User: Here are a target, a nucleotidyltransferase domain-containing protein from Filobacillus milosensis, and a nanobody, each numbered sequentially along its chain.

Target: MLDVAIKYLKDKINPEYIILFGSQKEGLTHPKSDIDLAYYSIMKITPYELFLIAQELADLIGYDVDLIDLSEATTVMKAQIFYTGEVIFCNNEKVRQEHHMYSYRMYAKLNEEREVILDRIKESGSVYGE

Starting nanobody: EVQLQASGGGFVQPGGSLRLSCAASGSLSSLRKVGWFRQAPGKEREFVSAINSRFGDRSYYADSVKGRFTISRDNSKNTVYLQMNSLRAEDTATYYCAPPVGLLRTLRSPYWGQGTQVTVSS

Folding the sequences together gives this model.
């Protein structure tokens, strides 16, 4: 199943690497589970083209597929994917490691900014639902 | 086993607007992925738009509707909407909502329900 997905995606999007993430690892042995895949590629693929690729892949493997372009993912999404995911294909380990380290740095920076906001809410006891 | 009900169709002039609704009976989690599809008489069913609420709302549009249609989700009402603007005669079709679980698999499924008719005519 994953071997078919990797082969198909290599042909369609020429990824530098692919990460399996979310609860799909648990659902790989359970029918009807979603398969969440993230990738990086230098190819520019529109969101609609990527959706069609994911749908064709779903038809091929018999599982629902969610396919995420890491170059378009948010800081929080990247961190979640790199932290919880499993690399299932990699053709460029240097780029993958650089992207992983950068996503960690950006997530740490985001948490520092959020900590300041949360501290102000805690001190004031107001704002979002006191 | 999700049951989705499309509604909100009607008659409208070219250039007009219409908002379709897709409501689910059951759990909100069953609305994670909702797709809009349409079929004009004598044509095959085709993809229109989809929303995926996993990892933040992500929206997709067929080229024929991009910039004119907007898909959105209201979690409080357990409903997905398709706002259709700048309607054209070629948008005339029966519209359906269904989970996009593979285009071939979705297009062949009988569980779409009755759909809702949109007619764009001068």

What is the site like?

Reply: The target offers a hydrophobic stretch (P47, Y48, F51), another patch (F21, I68, M77), a helix bearing Q55 and D59, and an acidic group (D34, D36, D64, D66). All structures and binding effects here are computed, not measured. Each mutant is compared with the parent sequence, meaning the best design so far.

User: Classify the effect of L103P on affinity: enhancing, neutral or detrimental?

Reply: Strongly detrimental, the predictions say. In CDR3, L103 rests against target Q55 and hydrogen-bonds through its backbone to Q55 and D59. The mutant has no reliable pose, perhaps because proline lacks a backbone NH and constrains the loop.

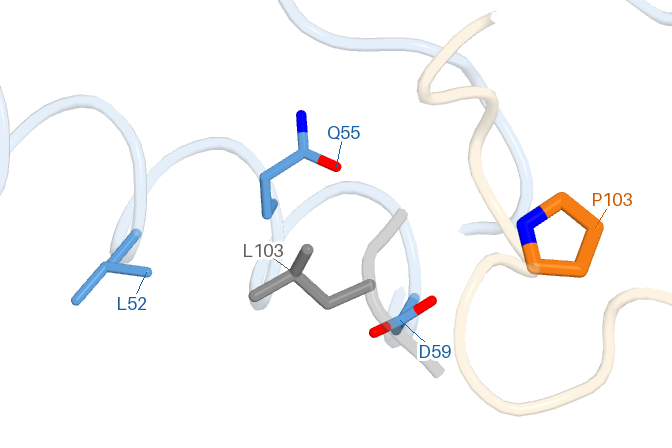
L103P overlaid on the parent's pose near target L52, Q55 and D59, with the old side chain gray, the new one orange and target residues blue. Dashes in these pictures mark polar contacts in a single prediction; the text counts only contacts that most of the models share.

User: Would G102K hurt the binder's grip?

Reply: Yes, it is expected to weaken binding. The backbone of G102, also in CDR3, hydrogen-bonds to target Q55. With lysine, the binder cannot be placed with confidence. The loop may need glycine's small size or flexibility.

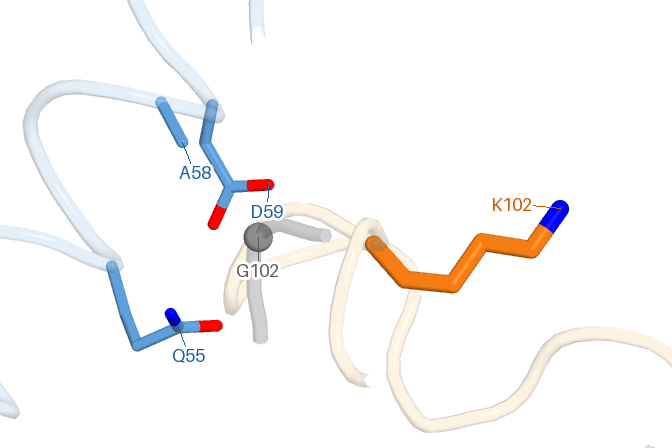
G102K overlaid on the parent's pose near target Q55, A58 and D59.

User: Does A50V favour or disfavour binding?

Reply: Neither, as modelled. Both side chains at this CDR2 position lie against target F51. Elsewhere, binder F55 gains contact with target Q80, while binder R54 loses its salt bridge to D34. The parent sequence stays.

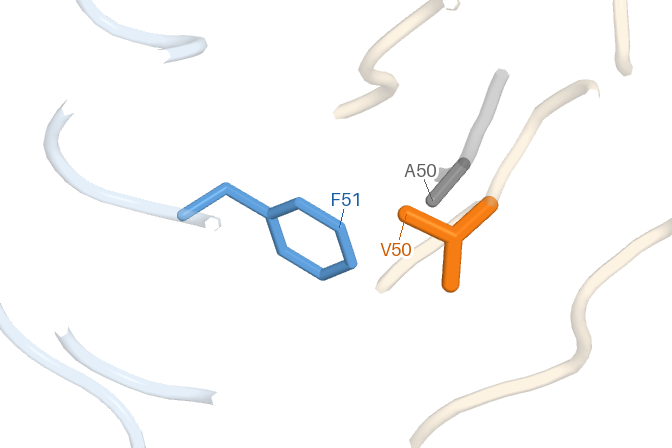
A50V beside target F51.

User: Does L104T do anything to binding at all?

Reply: Yes, it is predicted to strengthen it. This CDR3 residue keeps its backbone hydrogen bond to target D59, and threonine adds a side-chain hydrogen bond where leucine merely packs. A hydroxyl plausibly suits the carboxylate better. L104T enters the parent sequence.

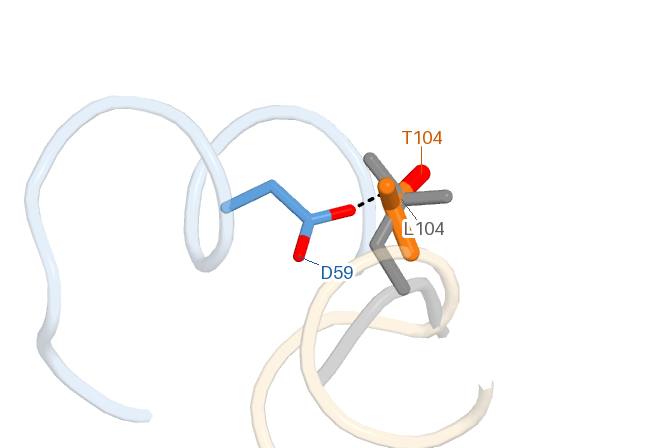
L104T beside target D59.

User: Say we engineer in S30W+L103N. Gain, loss or no real change?

Reply: A large predicted loss. S30, in CDR1, has no lasting target contact, whereas L103 packs and hydrogen-bonds with target Q55. No dependable pose emerges. Losing leucine's packing could matter, but so could the added tryptophan's bulk.

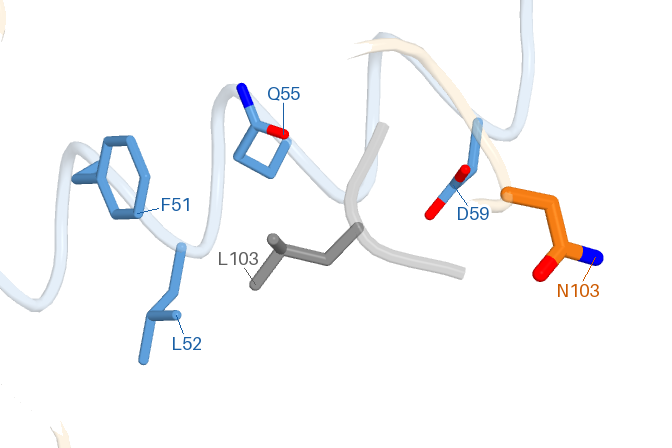
L103N in the double mutant, overlaid on the parent's pose near target F51, L52, Q55 and D59.

User: Were the binder to carry V101A, how would it fare?

Reply: Likely far worse than the parent sequence. V101, in CDR3, lies against target D64, while alanine only grazes Q55, A58 and D59. Binder G102 and L103 lose their hydrogen bonds to Q55, and L103 its packing too. Contact with D64 may help seat the whole loop.

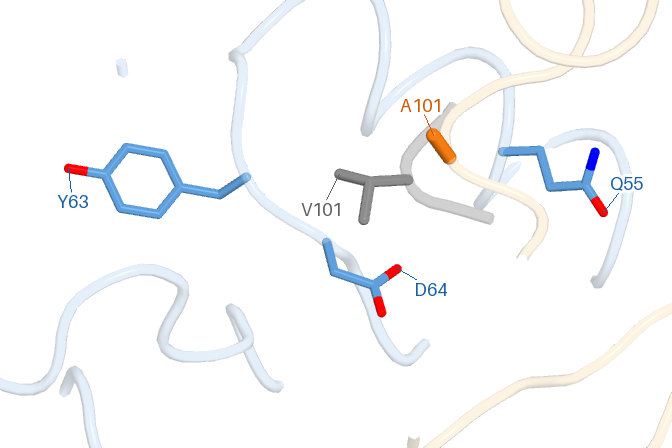
V101A near target Q55, Y63 and D64.

User: How would you classify V101N?

Reply: Strongly detrimental in the predictions. Asparagine makes only glancing contact with target Q55 and D64. Backbone hydrogen bonds from binder G102 to Q55 and binder R105 to D59 disappear. Again, poorer packing at 101 seems to unsettle its neighbours.

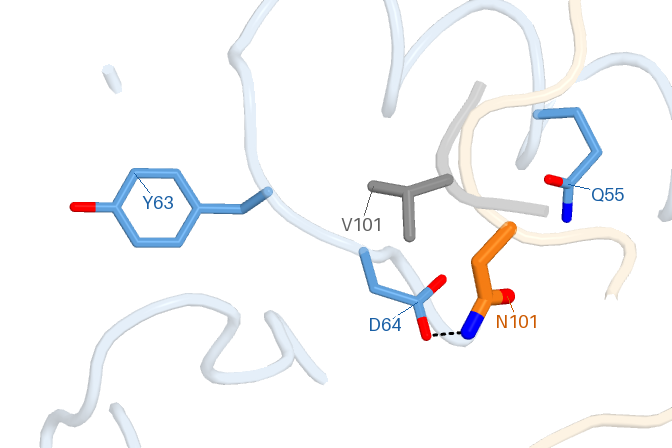
V101N near target Q55, Y63 and D64.

User: Would F55Y hurt the grip?

Reply: Yes, modelled binding weakens. Binder F55, in CDR2, sits on target I68 and M77. Tyrosine keeps M77, trades I68 for F21 and D36, and hydrogen-bonds to D36. However, binder G102 and L103 lose their hydrogen bonds to target Q55. Satisfying the hydroxyl may shift the binder at CDR3's expense.

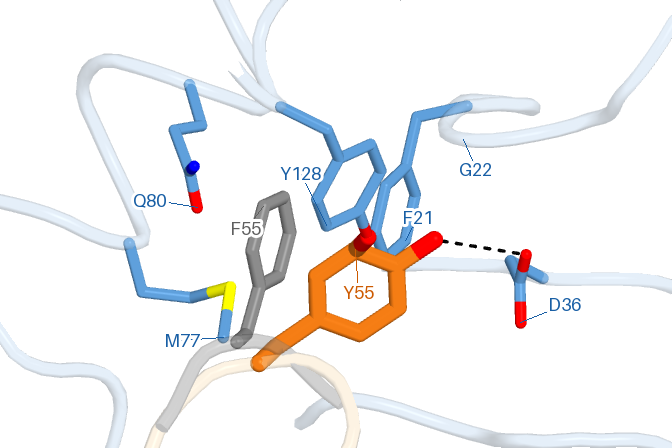
F55Y, with the parent overlaid on the mutant's pose, near target F21, G22, D36, M77, Q80 and Y128.

User: Comment on whether L31F+R105W favours binding.

Reply: It is predicted to disfavour binding heavily. L31, in CDR1, makes no consistent contact. R105, in CDR3, touches target G62 and hydrogen-bonds through its backbone to D59. The mutant has no trustworthy pose, and the effects of the two aromatic replacements cannot be separated.

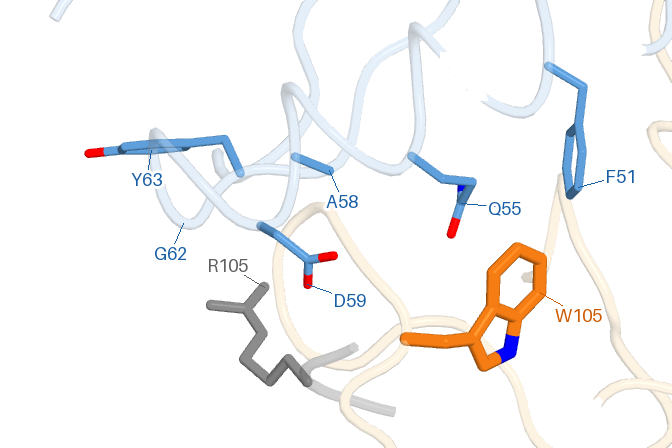
R105W in the double mutant, overlaid on the parent's pose near target F51, Q55, A58, D59, G62 and Y63.

User: Does R32Q+K33W do anything to binding?

Reply: Yes, it strengthens computed binding. In the parent's CDR1, R32 forms salt bridges with target D34 and D36, and K33 with D64 and D66. Glutamine still packs against D34 and hydrogen-bonds to D36 and D66. Tryptophan keeps the hydrogen bond to target V65's backbone and lies against F51 and D66. Binder R54 also gains contact with target F21, and binder F55 with Q80 and I81.

Broader packing and new hydrogen bonds apparently outweigh the salt bridges, which can be worth little when exposed to water. Neither replacement can be credited alone, and both join the parent sequence.

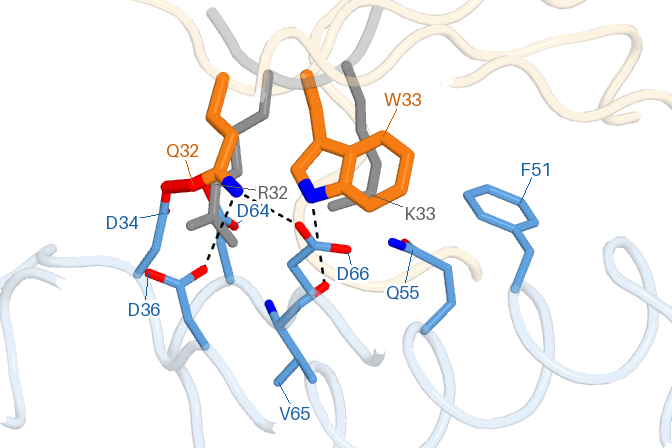
R32Q+K33W near target D34, D36, F51, Q55, D64, V65 and D66.

User: Say we introduce R105Y. Gain, loss or no real change?

Reply: A predicted loss. In the current parent, R105 forms a salt bridge with target D59 and a hydrogen bond to A58's backbone. Tyrosine retains only the main-chain hydrogen bond to D59. Arginine's charge and hydrogen-bond donors probably suit this end of the helix better.

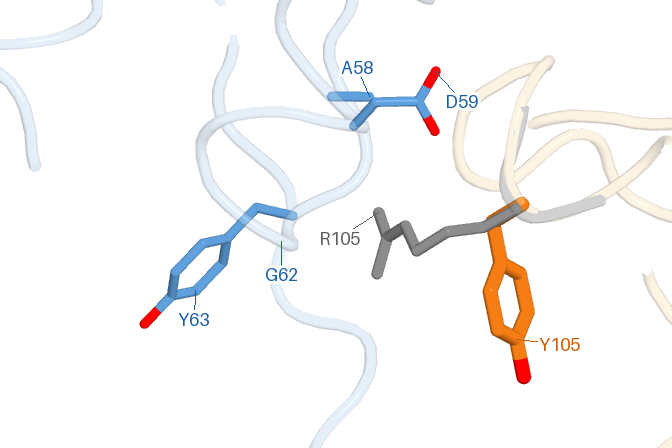
R105Y near target A58, D59, G62 and Y63.

User: Were the binder to carry V101R, how would it fare?

Reply: Likely better than the parent sequence. Arginine preserves valine's packing against target D64 and adds a salt bridge to it. Its long aliphatic stem may supply the contact that alanine and asparagine fail to keep. V101R is carried forward.

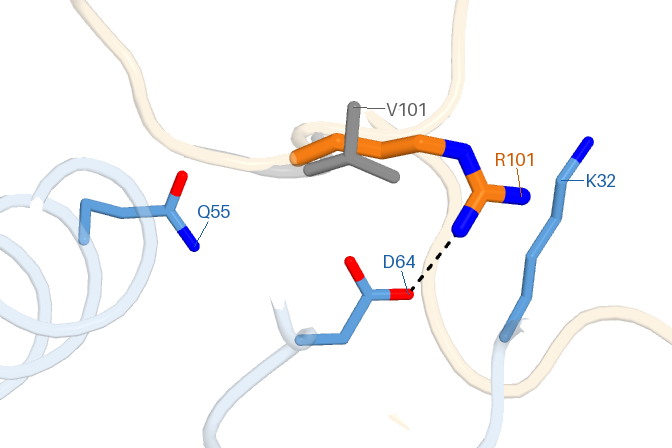
V101R near target K32, Q55 and D64.

User: Classify F55V+P100E: enhancing, neutral or detrimental?

Reply: Severely detrimental, by prediction. Binder F55 now covers target F21, I68, M77 and I81, while P100, in CDR3, only brushes F51, Q55 and D64. The mutant yields no reliable pose. Valine may underfill the hydrophobic patch, or glutamate may reshape the loop and repel D64.

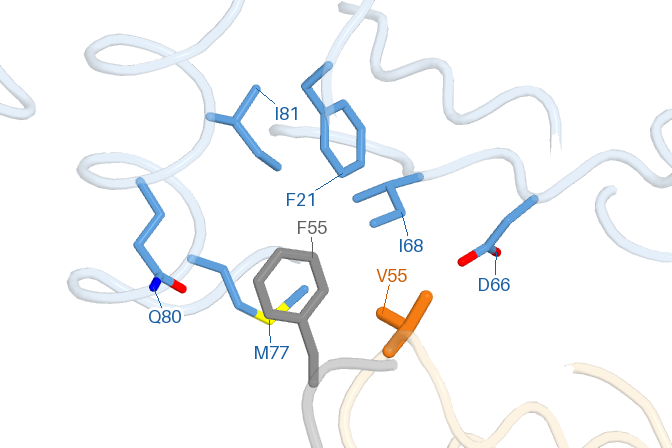
F55V in the double mutant, overlaid on the parent's pose near target F21, D66, I68, M77, Q80 and I81.

User: Would G102D hurt the grip?

Reply: Yes, it is expected to weaken it greatly. Glycine hydrogen-bonds to target Q55, whereas the aspartate mutant cannot be placed confidently. Since lysine also fares poorly, crowding or backbone strain is a likelier shared cause than charge, though repulsion from target D59 may add to it here.

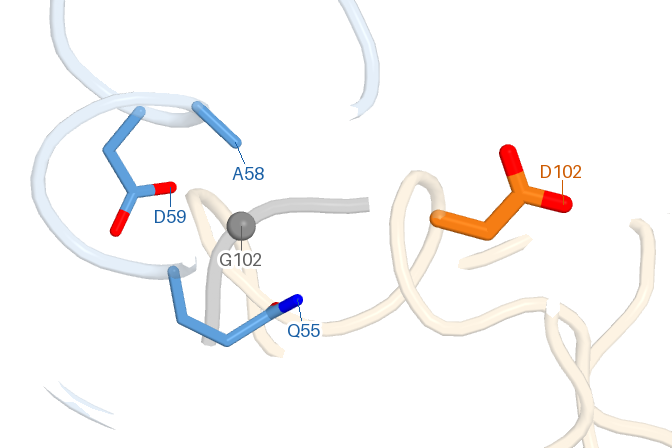
G102D overlaid on the parent's pose near target Q55, A58 and D59.

User: Does N52Y+G102A favour or disfavour binding?

Reply: It strongly disfavours modelled binding. N52, in CDR2, only skims target D66, and G102 provides its hydrogen bond to Q55. The mutant has no dependable pose. That fits a need for glycine, but the bulky tyrosine could equally be responsible.

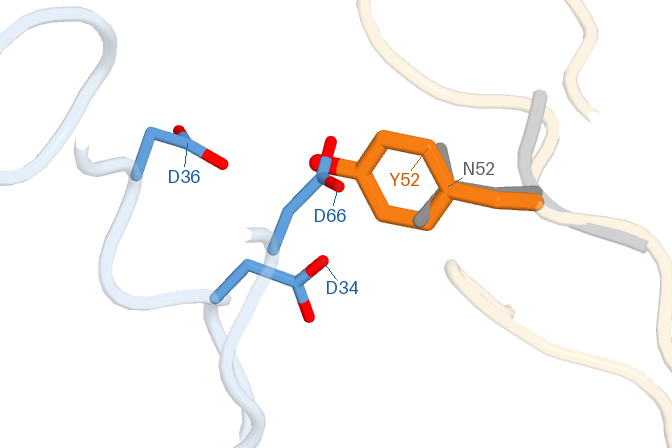
N52Y in the double mutant, overlaid on the parent's pose near target D34, D36 and D66.

User: Which design is best overall, and what does this target want?

Reply: The best carries R32Q+K33W+V101R+L104T. It is predicted to bind far better than the starting nanobody, with moderate confidence in the modelled interface.

Final nanobody: EVQLQASGGGFVQPGGSLRLSCAASGSLSSLQWVGWFRQAPGKEREFVSAINSRFGDRSYYADSVKGRFTISRDNSKNTVYLQMNSLRAEDTATYYCAPPRGLTRTLRSPYWGQGTQVTVSS

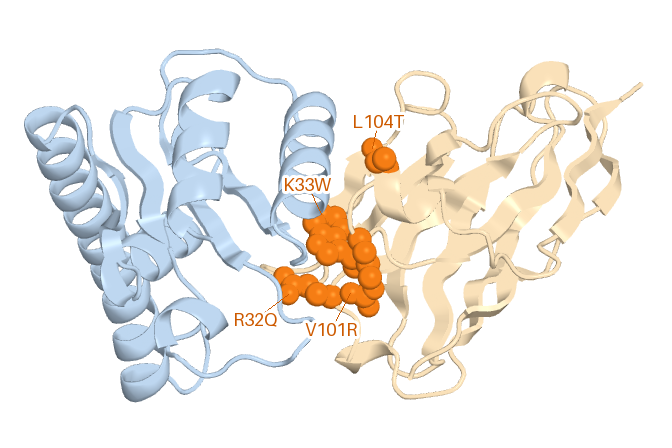
The final complex, with the target pale blue, the binder pale orange and side chains that differ from the start as orange spheres.

The predictions favour a CDR3 whose backbone bonds to target Q55 and D59, with glycine at 102 and leucine at 103. Around these, they favour side chains that complement the target's aspartates: arginine at 101 for D64, threonine at 104 for D59, and arginine at 105 for the A58 and D59 region.

They also favour hydrophobic cover. Binder F55 lies on target F21, I68, M77 and I81, while binder W33, A50 and framework F47 and Y60 gather around target F51. Binder R54 and R58 pair with target D36 and D66, but not every acid needs a positive partner, since Q32 with W33 is preferred to the original charged pair.

The replacements to avoid, on these predictions, are lysine or aspartate at 102, proline at 103, alanine or asparagine at 101, and tyrosine at 55 or 105. Where those mutants can be posed, most lose backbone hydrogen bonds between CDR3 and the target's helix, so that contact is the one to protect.